How does a small helical protein grip a surface made largely of loops, where oily side chains sit among charged groups and exposed backbone? That is the problem posed by this site on a ChsH2 C-terminal OB-fold domain-containing protein from Pseudomonadota. Covering the oily parts is favorable, but any polar group buried along the way needs a partner to replace the water it loses.

The target: MIEKSDAPLAHPSLYGAGTEGVPVIFAGRCTHCGRVGFPRQAYGCEACGAHGAALADMDLPADGELISFAEVHRHHGADIDTPFVMAEVRLDGGPLLRATLAPRRAVGLKVGARLRGMLVAGDRPGAALELRFAPVEG

The starting design, an 85-residue minibinder: GPPKTLRQVLGRISRILQQAQLNPSPEEVGKREAHEVFEEYVKEKGVEEIMKEDDDELIREALREFLEILKDEDPDLYEEFKPYV

Predicted complex (target, then binder):
Amino acid sequence: MIEKSDAPLAHPSLYGAGTEGVPVIFAGRCTHCGRVGFPRQAYGCEACGAHGAALADMDLPADGELISFAEVHRHHGADIDTPFVMAEVRLDGGPLLRATLAPRRAVGLKVGARLRGMLVAGDRPGAALELRFAPVEG
Amino acid sequence: GPPKTLRQVLGRISRILQQAQLNPSPEEVGKREAHEVFEEYVKEKGVEEIMKEDDDELIREALREFLEILKDEDPDLYEEFKPYV
Repeated sequence: MIEKSDAPLAHPSLYGAGTEGVPVIFAGRCTHCGRVGFPRQAYGCEACGAHGAALADMDLPADGELISFAEVHRHHGADIDTPFVMAEVRLDGGPLLRATLAPRRAVGLKVGARLRGMLVAGDRPGAALELRFAPVEG
Repeated sequence: GPPKTLRQVLGRISRILQQAQLNPSPEEVGKREAHEVFEEYVKEKGVEEIMKEDDDELIREALREFLEILKDEDPDLYEEFKPYV
């Protein structure tokens, strides 16, 4: 995938360009109870209710584990071509998230696979960079 | 488990709405739209005041605005959070 250096991120409040080709994930850590959540927010820790400054910014590398996935063949009005793979990913830092995978088919995917995030232009011309995950060589 | 505080509920709602931005499925489109409206509402009311307020009433006001958006977009979440306001 050839990435254009000046293409905007689709969701810059959620992730950014990292180093060595691995995106950074904008998480937060509750300084009262230690819970790590994604995305970062200051409204209230889901575990203990601490808020505001108690919820510190915490950048995570986009590395994790494949928890579940589904190959999607039909849907209405989306800006993504079908088929695509929707996955639940557990980041090494703790949070769960749902994101698409770079592979468009589920063949060969196994729960437990190591995943690494990458920035991929969306399927439409001129699309912004989306966060997708890909299996890494074990 | 124990009843959640309003702060915990608001944090959970924020996470659900923000993560919907990553999910291209059609059922999440309404949540993405609700997220944009909620963020504009919070900016207009003063995010800093909501973060500092120890009084439940300001937090309940924010939740009521969020619920108005969810009522049509995600009735199950609406029913889940309605009791907290």

All structures and binding changes here are computed, not measured. Each variant is built on, and compared with, the best design so far, called the incumbent.

## Variant 1

Three binder mutations come together: serine 14 to isoleucine, glutamine 21 to lysine and methionine 51 to aspartate. In helix 1, Ser14 touches target Gln41 and Tyr43, and Gln21 meets target His11 and Leu14. In helix 3, Met51 lies against target Ala42 and Tyr43. What are they likely to do to binding?

Result: Likely nothing, so the starting design stays. Ile14 and Lys21 keep the old contacts, while Asp51 has no steady partner. That loss is apparently affordable or offset elsewhere.

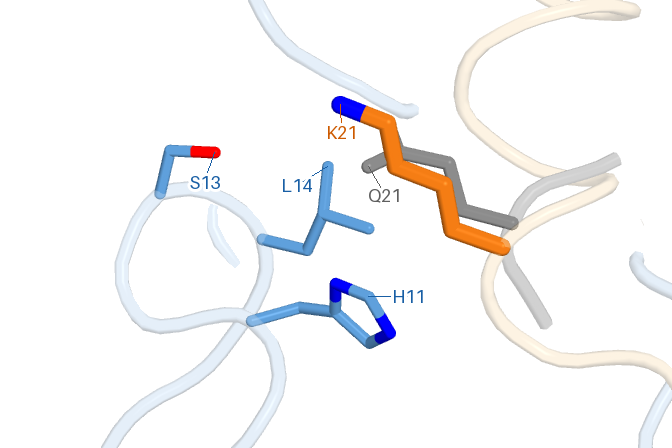
Glutamine 21 to lysine beside target His11, Ser13 and Leu14, with the old side chain gray, the new one orange and the target blue. In every panel, a dashed line is a polar contact in that particular model; some don't hold up in repeat predictions, and the text doesn't count them.

## Variant 2

Binder Glu53 sits in a loop with no steady target contact. Up, down or flat: binding after glutamate 53 to threonine?

Result: Up, by prediction, making this the incumbent. Thr53 only grazes target His51, and binder Arg7 gains a contact with target Gly44. Neither clearly explains the gain.

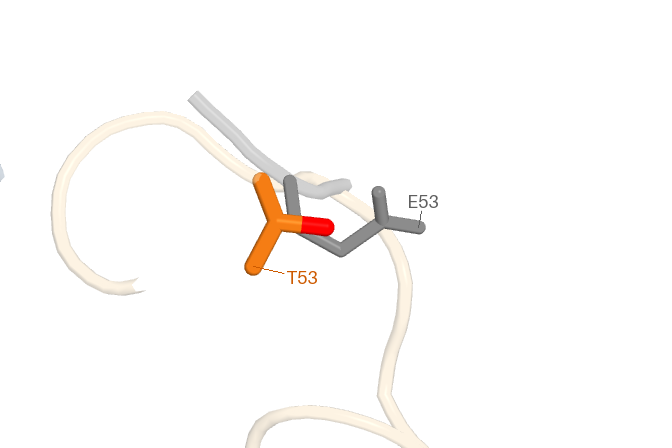
Glutamate 53 to threonine, with no target residue near enough to draw.

## Variant 3

In helix 1, binder Gln8 hydrogen-bonds to the backbone of target Glu46 and Ala47. Does changing glutamine 8 to isoleucine make binding tighter or looser?

Result: Looser, the model predicts. Ile8 rests against the same target loop, but its hydrocarbon side chain cannot form those bonds, which is the probable cost.

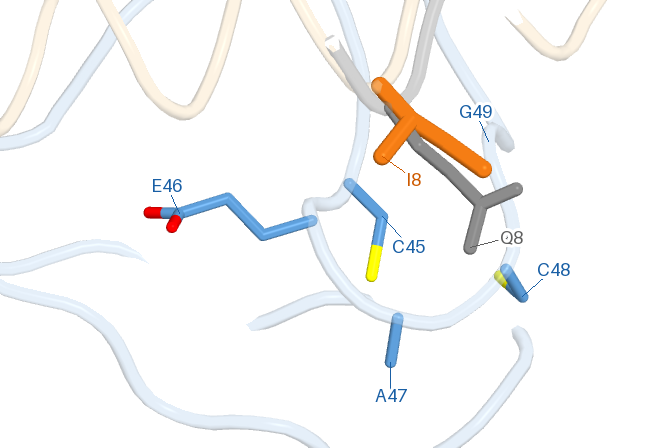
Glutamine 8 to isoleucine against the target loop from Cys45 to Gly49.

## Variant 4

Binder Glu73, in helix 4, has no lasting contact with the target. Is glutamate 73 to lysine likely to make the binder stickier?

Result: Yes, likely stickier, and the mutation is kept. Lys73 makes no steady contact either, though binder Arg12 gains a hydrogen bond to the backbone of target Glu46. The charge reversal may act indirectly.

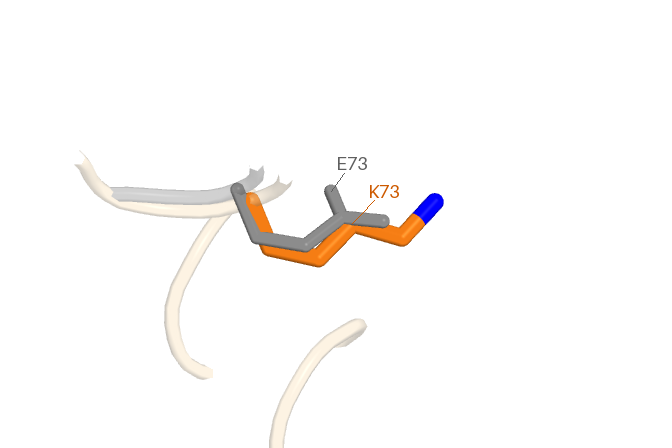
Glutamate 73 to lysine, with no target residue in drawing range.

## Variant 5

Binder Arg7, in helix 1, hydrogen-bonds to the backbone of target Tyr43 and touches target Gly44, Gly49 and His51. Does arginine 7 to leucine improve affinity?

Result: No, predicted affinity is steady, and the incumbent stays. Leu7 loses the bond but still covers Gly49 and His51, suggesting that the bond is dispensable.

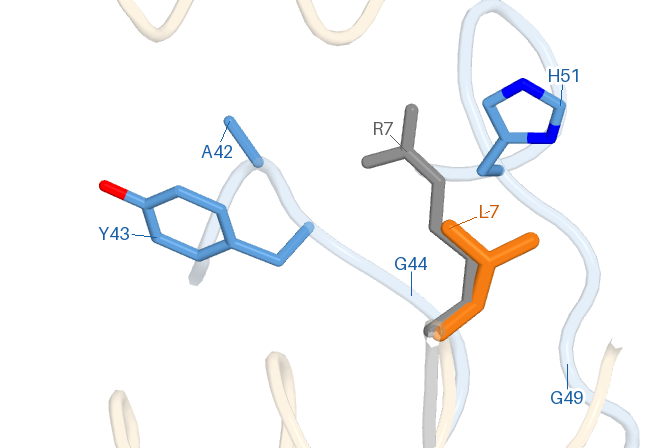
Arginine 7 to leucine near target Tyr43, Gly44, Gly49 and His51.

## Variant 6

Binder Gln21 hydrogen-bonds to target His11 through both backbone and side chain, and touches target Leu14. What is glutamine 21 to glutamate likely to do to binding?

Result: Likely nothing, and it is not kept. Glu21 gives up the side-chain bond and the Leu14 contact but holds the backbone bond, perhaps the part that matters.

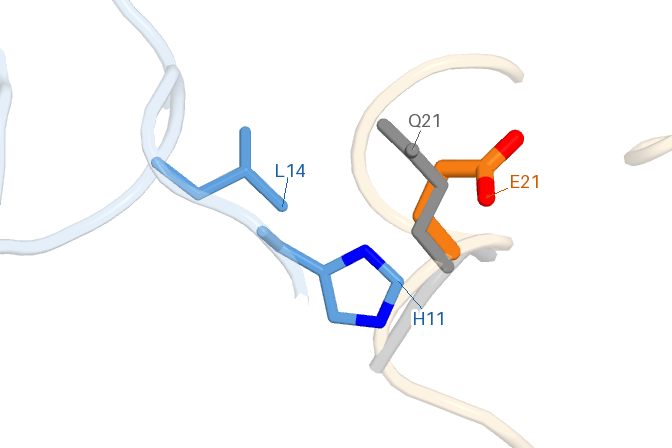
Glutamine 21 to glutamate beside target His11 and Leu14.

## Variant 7

Binder Gln18, in helix 1, leans on target Pro39. Is binding up, down or flat after glutamine 18 to asparagine?

Result: Flat in the model, so Gln18 stays. The shorter amide still reaches Pro39, which may be why little changes.

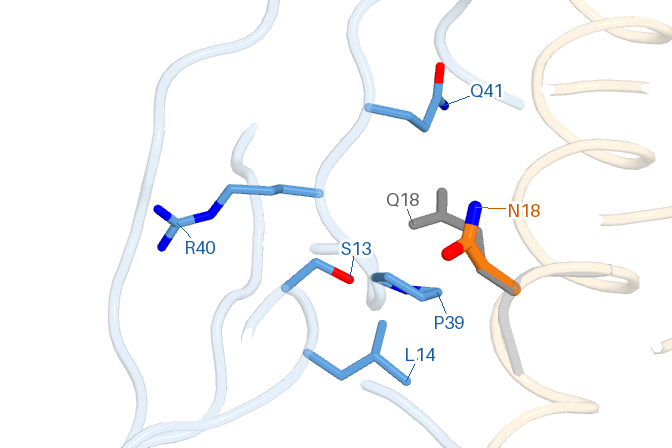
Glutamine 18 to asparagine near target Pro39, Arg40 and Gln41.

## Variant 8

This variant combines arginine 7 to methionine, leucine 10 to tyrosine and glutamine 21 to isoleucine, all in helix 1. Binder Arg7 and Leu10 both contact target Tyr43, while Gln21 bonds to target His11. Does it bind more tightly or more loosely?

Result: Far more loosely, by prediction. All three new residues touch the target, but the hydrogen bonds at positions 7 and 21 vanish, including the backbone one. Binder Phe38 also leaves target Tyr43, possibly displaced by the bulkier Tyr10. No one mutation can be blamed.

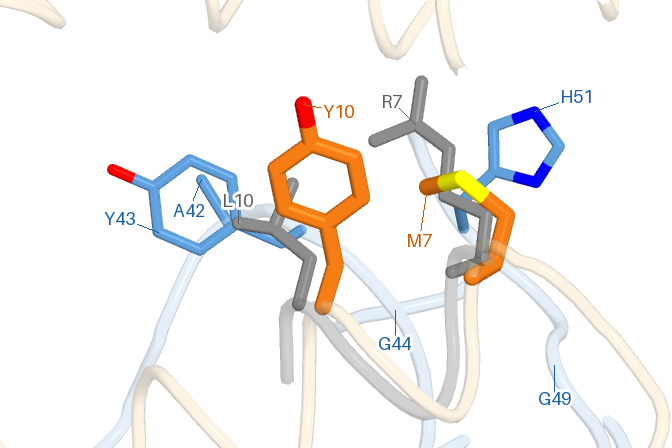
Arginine 7 to methionine and leucine 10 to tyrosine around target Tyr43, Gly49 and His51.

## Variant 9

Here the mutations are glutamine 8 to methionine, asparagine 23 to valine and threonine 53 to proline. Binder Gln8 bonds to the target backbone, while loop residues Asn23 and Thr53 touch target Met86 and brush target His51, respectively. Is the binder likely to be stickier?

Result: No, likely less sticky. Val23 adds a contact with target Arg98, and Pro53 has no steady partner. Met8 lies along target Glu46 to Cys48 without hydrogen bonds, echoing variant 3 and making it a plausible cause.

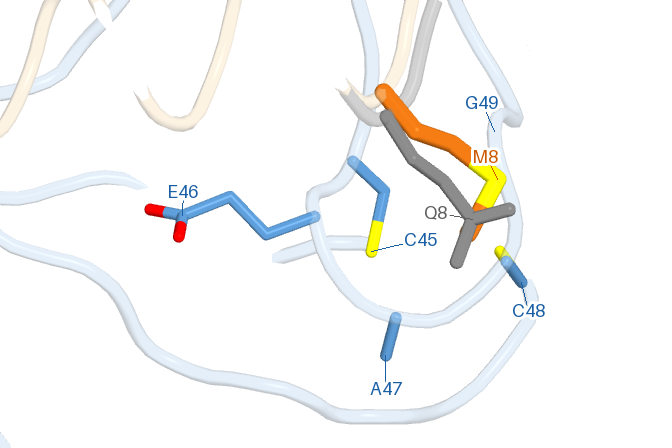
Glutamine 8 to methionine beside target Glu46, Ala47 and Cys48.

## Variant 10

Binder Gln19, in helix 1, bridges the backbones of target Phe38 and Leu96 with hydrogen bonds. Does glutamine 19 to phenylalanine improve affinity?

Result: No, computed affinity drops. The ring fits against target Phe38, Pro39 and Leu97, but the bridge is gone. Oily as this spot looks, its backbone groups seem to need a polar partner.

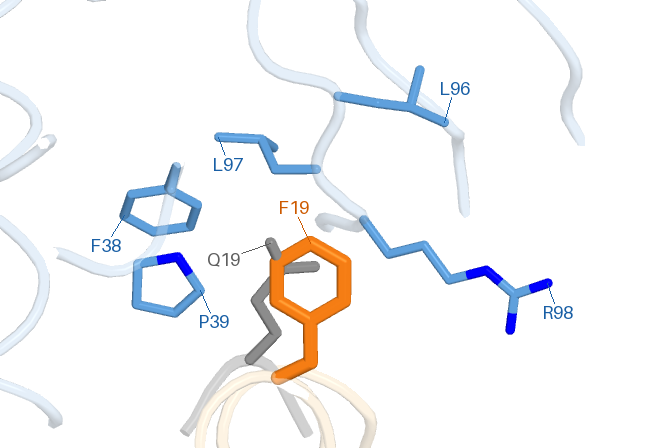
Glutamine 19 to phenylalanine among target Phe38, Pro39, Leu96 and Leu97.

## Variant 11

Changing glutamine 21 to glycine removes the binder side chain that meets target His11 and Leu14. What is that likely to do to binding?

Result: Likely nothing, and the incumbent stands. Gly21 still makes the backbone bond to His11, good evidence that the side chain contributes little.

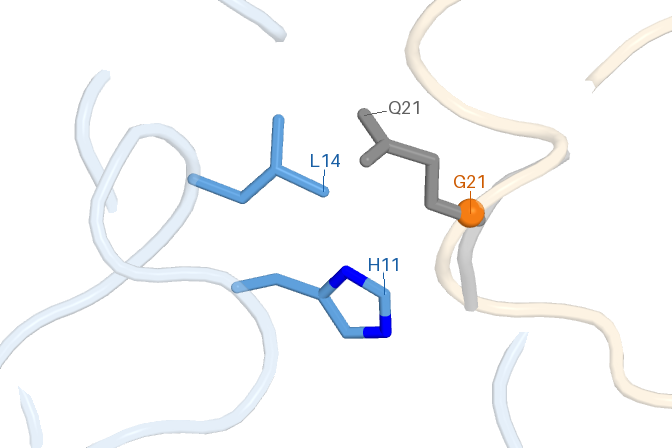
Glutamine 21 to glycine beside target His11 and Leu14.

## Variant 12

Binder Leu10, Arg12 and Asn23 contact target Tyr43, Glu46 and Met86, respectively. Up, down or flat after leucine 10 to phenylalanine, arginine 12 to glutamine and asparagine 23 to glycine?

Result: Flat, as modelled, so none is kept. Phe10 still meets Tyr43, Gln12 preserves the bond to the Glu46 backbone, and Gly23 loses contact. In this combination, position 12 appears not to need its charge.

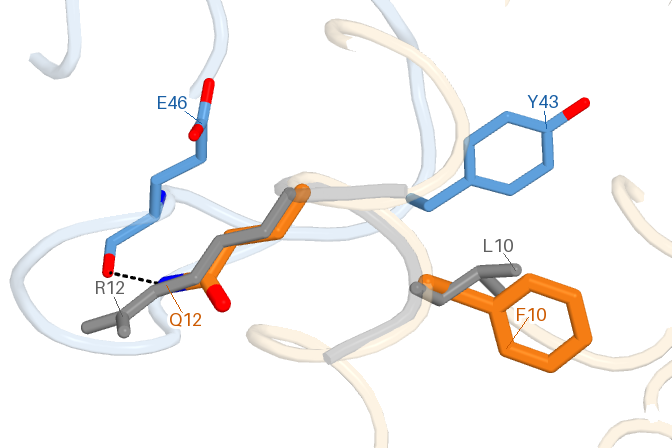
Arginine 12 to glutamine and leucine 10 to phenylalanine with target Glu46 and Tyr43.

## Variant 13

Binder Met51 reaches from helix 3 to target Ala42 and Tyr43. Does methionine 51 to proline tighten or loosen binding?

Result: It is predicted to loosen it greatly. Pro51 merely skims target His51. Aspartate also lost the methionine's contacts in variant 1 without a net penalty, so the likelier problem is that proline, rigid and lacking a backbone NH, distorts the helix.

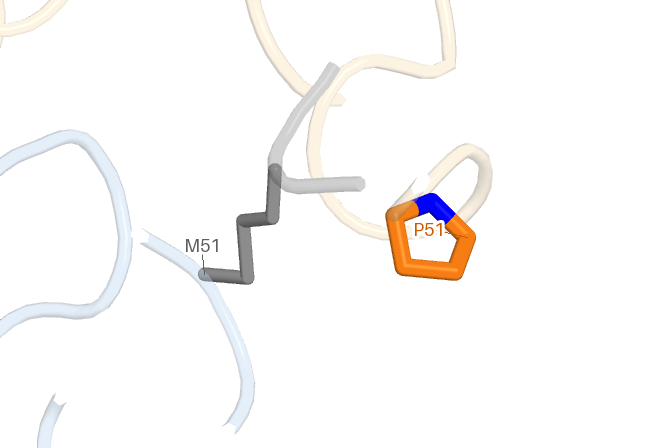
Methionine 51 to proline, with the old binder laid onto the new pose and no target residue close enough to draw.

## Variant 14

Binder Leu10 rests on target Tyr43, Val42 in helix 2 just brushes it, and Gln19 makes its backbone bridge. Are leucine 10 to tyrosine, glutamine 19 to methionine and valine 42 to phenylalanine likely to make the binder stickier?

Result: No, likely less sticky. Met19 cannot maintain the bridge. Tyr10 and Phe42 both contact target Tyr43, but binder Ser14 and Phe38 lose it, so crowding may contribute too.

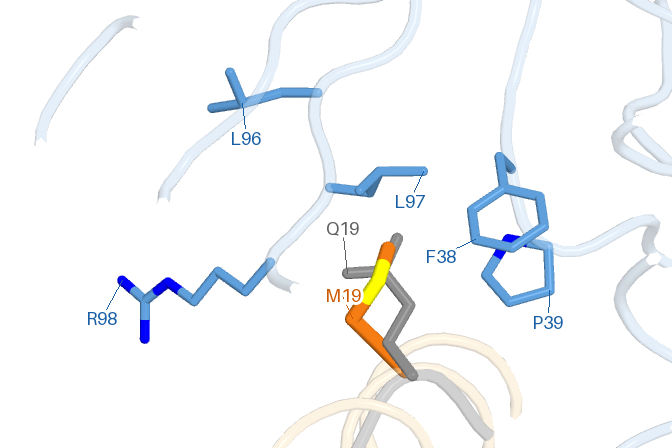
Glutamine 19 to methionine among target Phe38, Leu96 and Leu97.

## Variant 15

Binder Ser14 touches target Gln41 and Tyr43, whereas binder His35 (helix 2) and Asp55 (a loop) have no steady target partners. Do serine 14 to methionine, histidine 35 to leucine and aspartate 55 to asparagine improve affinity?

Result: Yes, predicted affinity improves, and all three enter the incumbent. Met14 lies against target Tyr43, joined by binder Val42, while Leu35 and Asn55 stay off the interface. A flexible, nonpolar methionine should suit an aromatic ring, but the credit cannot be divided.

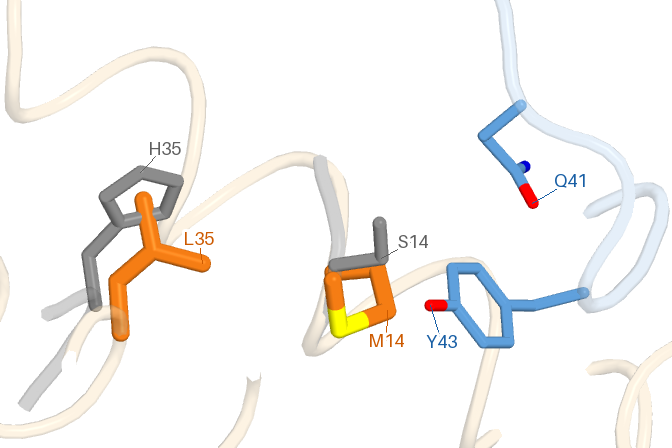
Serine 14 to methionine and histidine 35 to leucine, with target Gln41 and Tyr43.

## Variant 16

Binder Gln21 still sits against target His11 and Leu14. What is glutamine 21 to tyrosine likely to do to binding?

Result: Likely nothing, so glutamine stays. Tyr21 loses Leu14 but keeps the backbone bond to His11, again suggesting that side-chain identity matters little here.

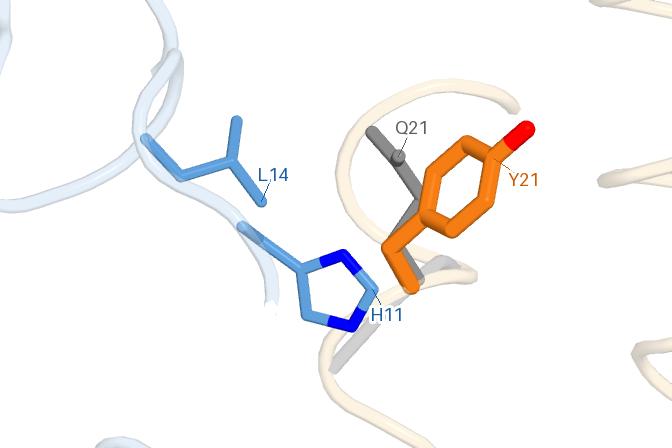
Glutamine 21 to tyrosine beside target His11 and Leu14.

## Variant 17

Binder Arg12 now forms a salt bridge with target Glu46, Gln18 touches target Pro39, and Lys52 in helix 3 grazes target His51. Up, down or flat after arginine 12 to tyrosine, glutamine 18 to methionine and lysine 52 to asparagine?

Result: Flat, by prediction, leaving the incumbent in place. Tyr12 touches Glu46 without a salt bridge, Met18 adds target Gln41, and Asn52 remains peripheral. The changes may be minor or may cancel.

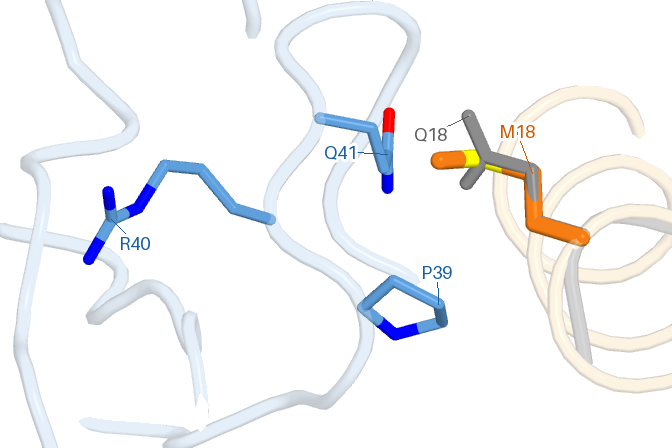
Glutamine 18 to methionine near target Pro39, Arg40 and Gln41.

## Variant 18

Helix 1 takes glycine 11 to tyrosine, methionine 14 to tryptophan and glutamine 19 to tyrosine. Binder Gly11 lightly contacts target Gln41, Gly44 and Glu46, Met14 covers target Tyr43, and Gln19 bridges the target backbone. Is binding tighter or looser?

Result: Much looser, the model predicts. Tyr11 hydrogen-bonds to the backbone of target Phe38 and Pro39, and Trp14 spreads across target Pro39, Gln41 and Tyr43, yet Tyr19 has no steady contact. The large rings may keep the helix from seating.

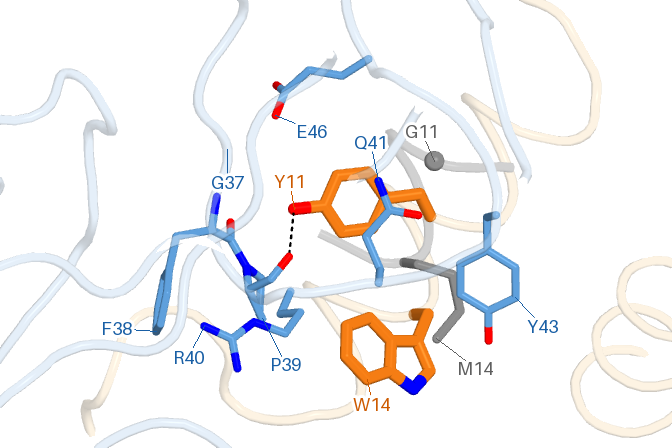
Glycine 11 to tyrosine and methionine 14 to tryptophan against target Phe38, Pro39, Gln41, Tyr43 and Glu46.

## Variant 19

Binder Gln8 bonds to the target backbone, Leu10 meets target Tyr43, and Leu22, at the end of helix 1, nestles among target Leu14, Tyr15 and Phe38. Do glutamine 8 to serine, leucine 10 to valine and leucine 22 to aspartate improve affinity?

Result: No, predicted affinity drops sharply. Val10 still reaches Tyr43, but Ser8 loses the backbone bonds, and Asp22 leaves the oily patch to bond with target His11. Burying a charge is costly, so that retreat makes sense, and both losses probably contribute.

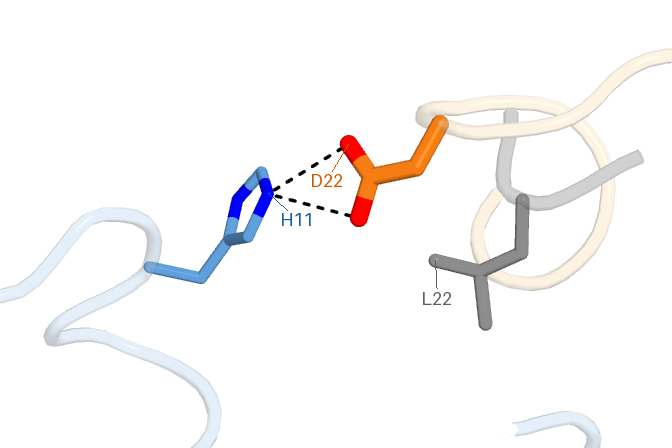
Leucine 22 to aspartate near target His11, with the old binder laid onto the new pose.

## What this target wants

The best design is variant 15, predicted to bind far better than the start. It carries serine 14 to methionine, histidine 35 to leucine, glutamate 53 to threonine, aspartate 55 to asparagine and glutamate 73 to lysine.

Its sequence: GPPKTLRQVLGRIMRILQQAQLNPSPEEVGKREALEVFEEYVKEKGVEEIMKTDNDELIREALREFLEILKDKDPDLYEEFKPYV

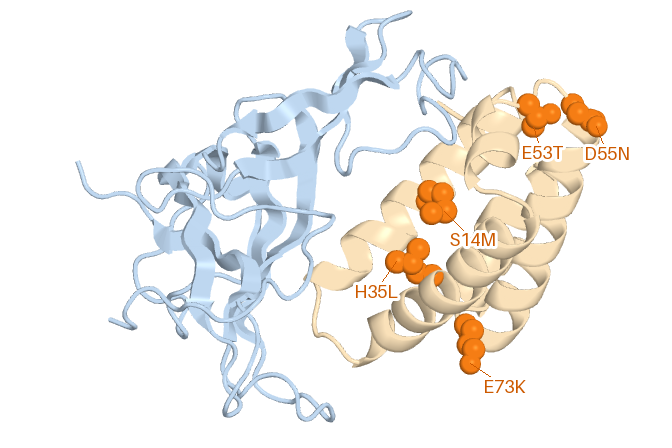
The final complex, with the target pale blue, the binder pale orange and side chains that differ from the start as orange spheres.

The predictions favor a first helix that matches the target's exposed backbone with glutamines. Binder Gln8 bonds to target Glu46 and Ala47, and binder Gln19 to target Phe38 and Leu96. Every variant replacing either fares worse.

They also favor nonpolar cover for two patches: binder Leu22 against target Leu14, Tyr15 and Phe38, and binder Leu10, Met14, Val42, Ile50 and Met51 around target Tyr43. Binder positions 7, 12 and 18 allow some variation, and position 21 accepts very different side chains where its backbone bond survives. Each improvement also removes an acidic residue outside the interface, hinting that a less negative binder is preferred.

The changes to avoid, by these predictions, are hydrophobic replacements for Gln8 or Gln19 and proline at position 51. With less certainty, since they appear only in combinations, the same goes for tyrosine at 10, large rings at 11 and 14, and a negative charge at 22.